# Fitting a minibinder to a LytTR-type domain

The binder covers a surface of β-strands and connecting loops, where hydrophobic side chains lie among lysines. This surface belongs to an HTH LytTR-type domain-containing protein from Cytophagales.

Target sequence: MPAPPHDQHLFVKVNKKMVRVNFEELLFIEAMSDYSVLVLDKQKLIVYSTLKSLEERLPESFSARVHRSYIVNTRRIDVVEDHMLAFSKHEVPVSKSYQEGFYRRLRGI

Starting binder, 92 residues: MSKKEKLLKKIDKVKNKDDFIDVMQEFAFENVGPYFFITDPKEDKELKLTDEVKKLLKKEIRKAFKKYKNLDDIATDLMVALAMLFKKYPKQ

Every structure and outcome here is a computed prediction, and none is a laboratory measurement. Each design is compared with the parent sequence, the best one so far, and all mutations are in the binder.

## Helix 4 and the target's hydrophobic patch

What do Phe37Arg and Val80Phe do together?

Result: Predicted binding is weaker. In the parent sequence, Val80 on helix 4 rests against target Met32 and Ile46, while Phe37 on strand 1 grazes target Val14, Asn15 and Ile46. The new design cannot be placed reliably. A ring may crowd the valine's site, or arginine may suit the lysine-rich surface poorly.

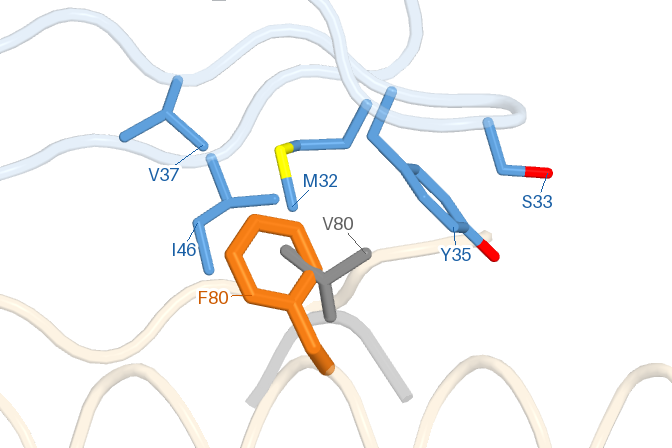
Val80Phe near target Met32, Val37 and Ile46, with the old side chain gray, the new one orange and target residues blue. In every panel, a dashed line is a polar contact in that particular model; the text counts only contacts that most of the models share.

How does Val80Ile fare alongside Asp77Glu?

Result: This design is inferior by the score. Both mutations add one carbon to a helix 4 side chain near target Met32, which Asp77 only brushes. Isoleucine keeps valine's branching, yet no dependable binding geometry emerges, and neither mutation can be singled out.

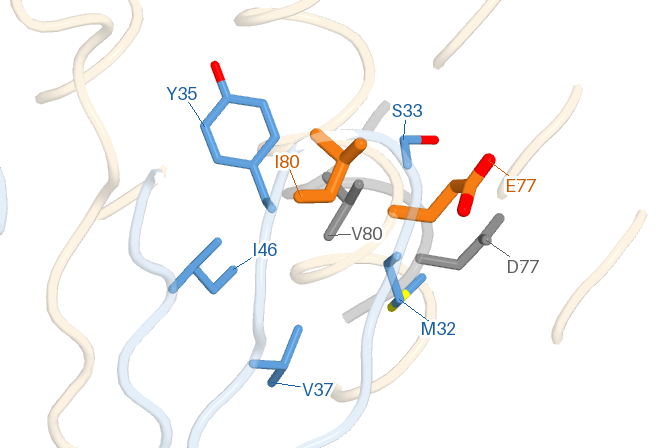
Val80Ile and Asp77Glu with target Met32, Tyr35 and Ile46.

What about Phe37Met, Glu43Asp and Val80Leu?

Result: Predicted binding is weaker, and the binder's position is uncertain. Glu43, in a loop, has no lasting contact to lose, and Phe37 touches only lightly. Each larger residue tried at 80 accompanies a decline, suggesting limited room against target Met32 and Ile46, though none is tested alone.

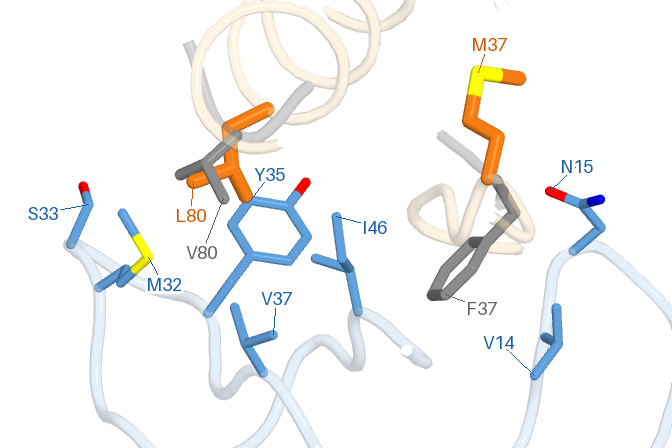
Val80Leu and Phe37Met with target Val14, Asn15, Met32 and Ile46.

## Strand 1 and the following loop

What follows from Phe37Tyr with Thr39Arg?

Result: The design is about level by the score, so the parent sequence stays. Tyrosine preserves the ring at 37, and arginine replaces a loop threonine that skims target Tyr35. Such light contacts may leave little to lose, but the new arrangement is too uncertain to say.

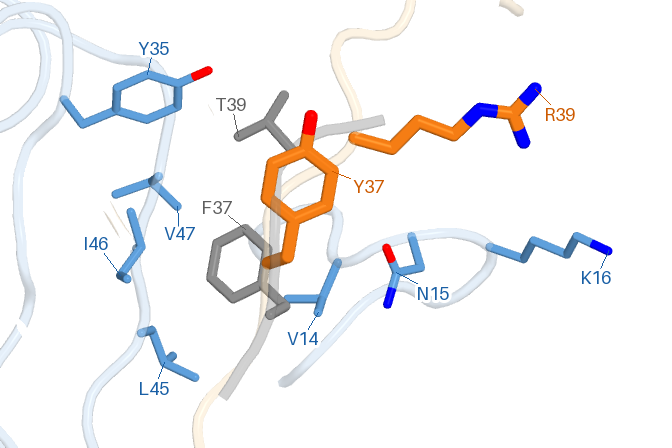
Phe37Tyr and Thr39Arg with target Val14, Asn15, Tyr35 and Ile46.

How does the loop respond to Thr39Gln and Pro41Leu?

Result: Predicted binding is stronger, and this becomes the parent sequence. Gln39 has no persistent contact, and Leu41 just reaches target Asn15, where proline had no regular partner. Neighboring binder Asp40 now lies against target Asn15 and forms a salt bridge with target Lys17, while binder Lys87 loses its hydrogen bond to target Tyr48. Removing proline may free the loop to present Asp40.

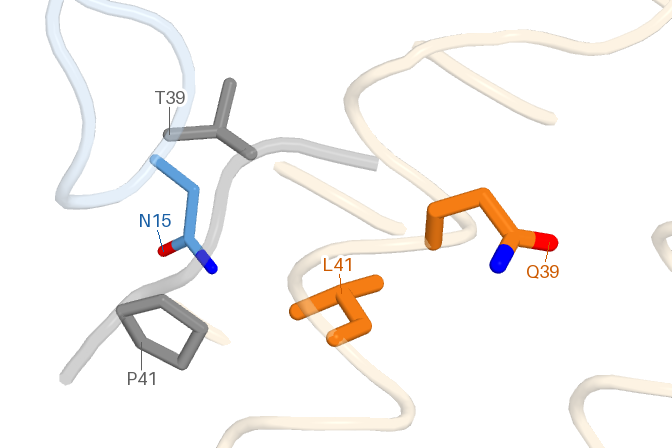
Pro41Leu and Thr39Gln beside target Asn15.

## Around the target's Lys44

What happens with Tyr35Trp and Lys87Glu?

Result: The design is far inferior by the score, with no trustworthy placement. Binder Tyr35 on strand 1 had leaned on target Lys44 and Ile46, and Lys87 on helix 4 against target Tyr48. Either the bulkier ring or the reversed charge could be responsible.

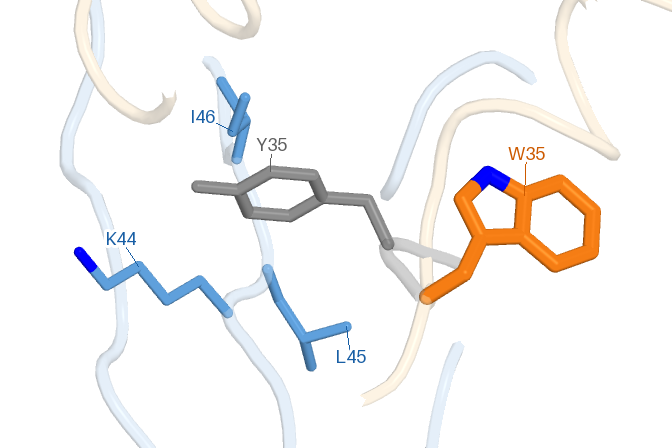
Tyr35Trp overlaid near target Lys44, Leu45 and Ile46.

What do Phe36Tyr, Asp72Tyr and Met84Tyr bring?

Result: Predicted binding is much weaker, and no clear binding mode remains. The parent sequence sets Phe36 against target Val19, and Met84 on helix 4 against target Ser33 and Tyr35. Asp72, on the same helix, forms a salt bridge with target Lys44. Tyrosine cannot supply that charge, which is one plausible cause among several.

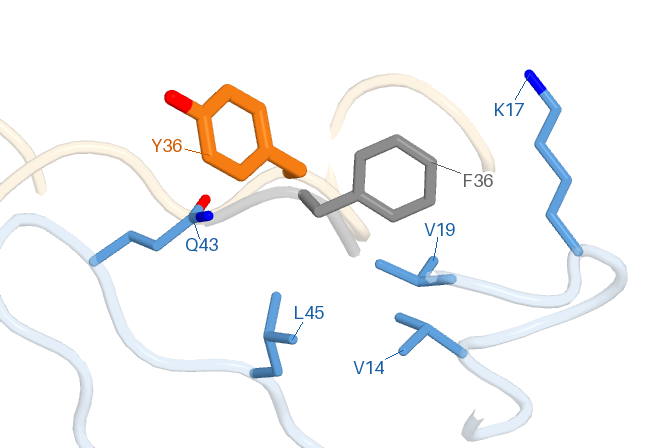
Phe36Tyr overlaid near target Val14, Val19 and Leu45.

How do Asp44Leu and Asp72Gln compare with the parent sequence?

Result: They are far inferior by the score. Binder Asp44, in the loop, had paired with target Lys16, and Asp72 with target Lys44. Both replacements are neutral and the model finds no firm placement, suggesting that one or both salt bridges matter.

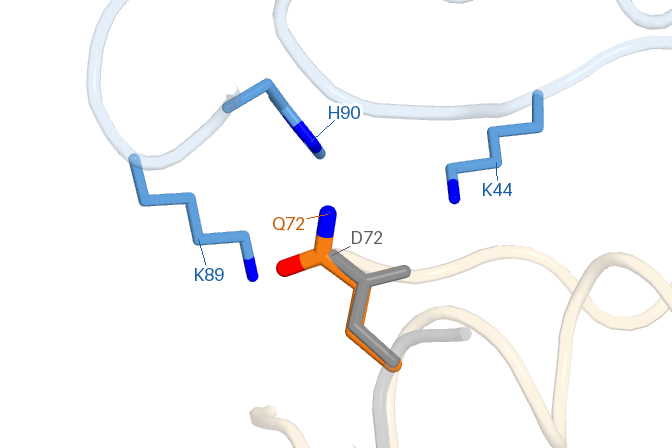
Asp72Gln overlaid near target Lys44, Lys89 and His90.

What comes of Tyr35Asp, Lys42Asn and Asp77Glu?

Result: Predicted binding is much stronger, and all three mutations carry forward. The binder shifts. Position 35 trades its packing on target Lys44 and Ile46 for a light touch on target Gln43. Position 42 still has no stable partner, and 77 loosens against target Met32.

Binder Gln39 now meets target Val14 and Ile46 and hydrogen-bonds to the latter's backbone, while Phe37 and Asp40 give up some packing. A more negative binder may suit the target's lysines, although no single mutation can take the credit.

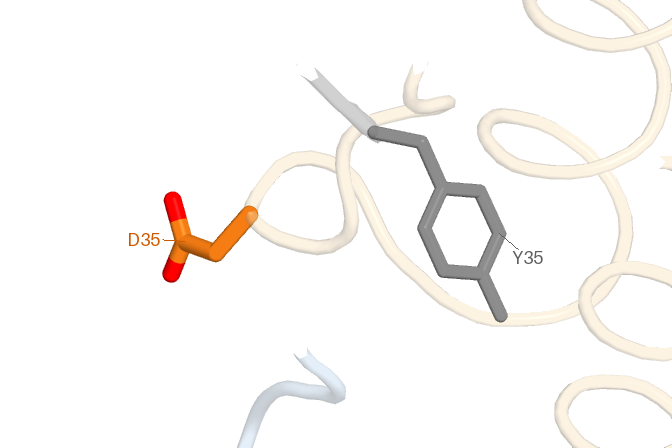
Tyr35Asp, with no target residue close enough to be drawn.

## Along the target's Gln43–Ile46 strand

What is the effect of Phe37Trp with Gln39Leu?

Result: The design is far inferior by the score and has no reliable orientation. Phe37 had only brushed target Gln43, and tryptophan needs more room. Leucine lacks glutamine's amide, so losing a side-chain hydrogen bond to the backbone of target Ile46 may contribute.

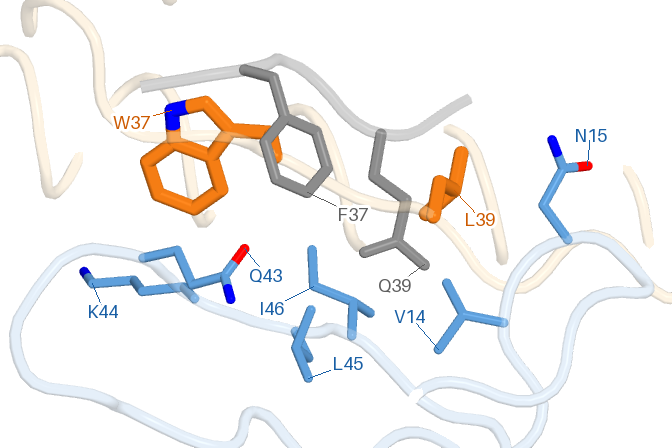
Gln39Leu and Phe37Trp with target Val14, Gln43 and Ile46.

What changes with Phe36Met and Asp40Ser?

Result: Predicted binding is much weaker. Phe36 lay against target Gln43 and Lys44, but methionine keeps only Lys44. At 40, a backbone hydrogen bond to target Asn15 fades to a glancing contact. Binder Gln39 and Leu41 also lose packing on target Ile46. Helix 4 gains contacts with target Lys44 and Tyr48, apparently too little to compensate.

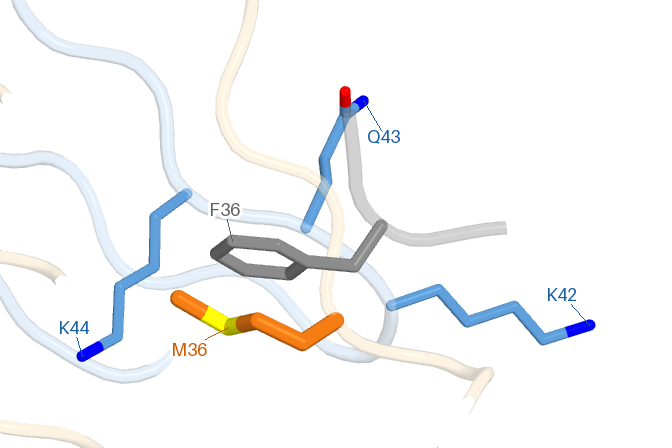
Phe36Met beside target Lys42, Gln43 and Lys44.

How do Asp72Tyr and Val80Ile fare in this parent sequence?

Result: The pair is far inferior by the score, leaving the binder's location unresolved. Asp72 had formed salt bridges with target Lys44 and Lys89, and Val80 still sat on target Met32 and Ile46. The outcome fits a need for an acid at 72, a small residue at 80, or both.

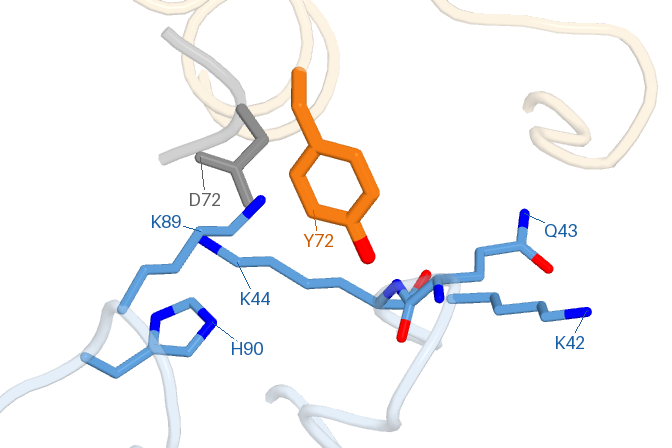
Asp72Tyr near target Lys44, Lys89 and His90.

What do Phe36Leu and Leu41Phe do?

Result: Predicted binding is much weaker. Leu36 hardly reaches target Gln43 and Lys44, where the ring had packed. Position 41 leaves target Tyr35 and Ile46 and merely skims target Asn15. Binder Gln39 loses its hydrogen bond to target Ile46, so the strand and loop seem to loosen, even as helix 4 gains contacts with target Tyr35.

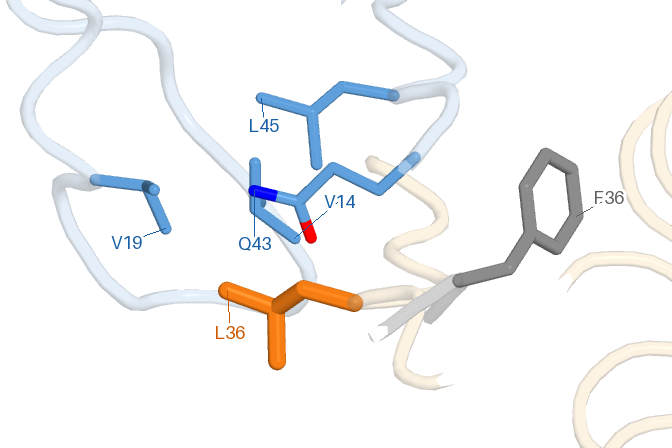
Phe36Leu in a superposition near target Val14, Val19, Gln43 and Leu45.

And if Phe36Leu is paired with Leu41Lys?

Result: This design is far inferior by the score, with no convincing placement. Lysine puts a charge where leucine touched target Tyr35 and Ile46. Every replacement of Phe36 accompanies a large decline, hinting that its plain aromatic ring matters, though other mutations are always present.

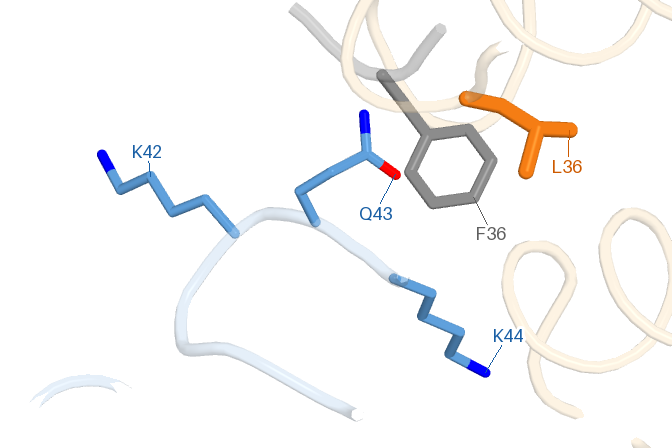
Phe36Leu overlaid near target Lys42, Gln43 and Lys44.

## The rim of the interface

What follows from Asn70Glu and Ala83Ile?

Result: Predicted binding is much weaker, and the complex is poorly defined. Asn70, in a loop, had rested on target Lys89, and Ala83 in helix 4 on target Tyr35. Glutamate beside lysine seems reasonable, so crowding by isoleucine is the likelier explanation, though unproven.

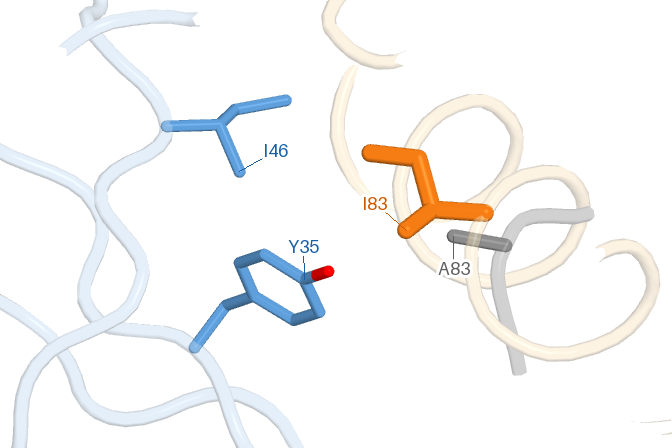
Ala83Ile beside target Tyr35 and Ile46.

How does Gln39Leu combine with Lys87His?

Result: The combination is far inferior by the score, and the binder moves. Leu39 keeps touching target Ile46 but loses the hydrogen bond to it, bonding through its backbone to target Asn15 instead. His87 gives up lysine's salt bridge with target Asp34 and contacts target Tyr35 and Tyr48. Binder Ile38 gains a backbone bond with target Lys44, while Leu41 loses its packing. The new contacts apparently fail to replace the old.

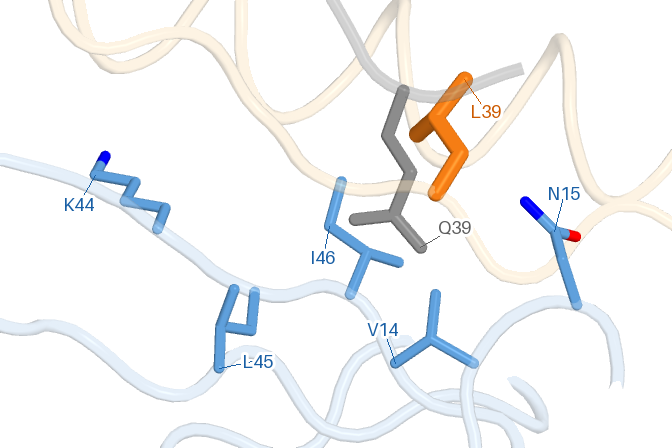
Gln39Leu with target Val14, Asn15 and Ile46.

What about Val32Thr and Pro34Leu, just before strand 1?

Result: Predicted binding is stronger, giving a new parent sequence. Neither position had a consistent contact. Now Thr32 in helix 2 makes a backbone hydrogen bond to target Lys89, and Leu34 lies against target Lys42 and Lys44.

Binder Asp35 pairs backbone to backbone with target Lys42 and Lys44, as does Phe37 with target Lys44, although Gln39 loses its earlier contacts. Replacing proline may let the strand align with the target's sheet.

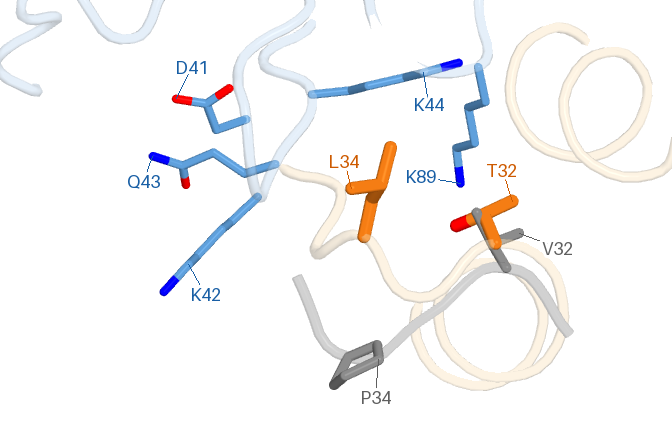
Pro34Leu and Val32Thr in a superposition near target Lys42, Lys44 and Lys89.

What do Lys4Glu and Lys55Glu, in helices 1 and 3, do?

Result: The design is superior by the score, and both mutations are kept. Neither position holds a target contact before or after. Elsewhere, binder Phe37 gains packing on target Asn15, while Glu43 and Glu77 lose contacts. These changes do not explain the gain, though added negative charge may favor the lysine-rich surface.

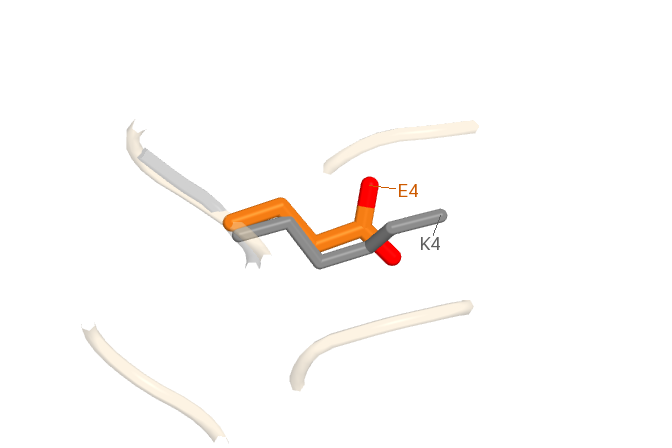
Lys4Glu, with no target residue close enough to be drawn.

## What this target wants

The best design carries Lys4Glu, Val32Thr, Pro34Leu, Tyr35Asp, Thr39Gln, Pro41Leu, Lys42Asn, Lys55Glu and Asp77Glu. It is far superior to the start by the score, and its interface is predicted with confidence.

Final sequence: MSKEEKLLKKIDKVKNKDDFIDVMQEFAFENTGLDFFIQDLNEDKELKLTDEVKELLKKEIRKAFKKYKNLDDIATELMVALAMLFKKYPKQ

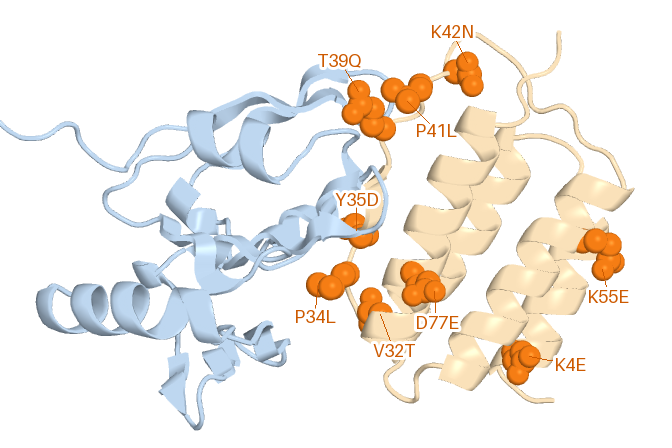
The final complex, with the target pale blue, the binder pale orange and side chains that differ from the start as orange spheres.

The predictions favor a binder strand that extends the target's sheet. Binder Asp35, Phe37 and Gln39 pair through their backbones with target Lys42, Lys44 and Ile46. Phe36 covers target Lys44, and Phe37 covers target Val14 and Leu45. Leucines replace the flanking prolines at 34 and 41.

On helix 4, they favor compact side chains at Thr76, Val80 and Ala83, against target Met32, Val37, Ile46 and Tyr35. Longer Met79, Met84 and Lys87 reach target Ile46, Tyr35 and Tyr48 respectively. Acids complement the lysines, with binder Asp72 meeting target Lys44 and binder Glu43 meeting target Lys13.

Because mutations always come in groups, the cautions are inferences. The predictions disfavor enlarging Val80 or Ala83, neutralizing Asp72, replacing Phe36 or Lys87, and exchanging Gln39 for leucine.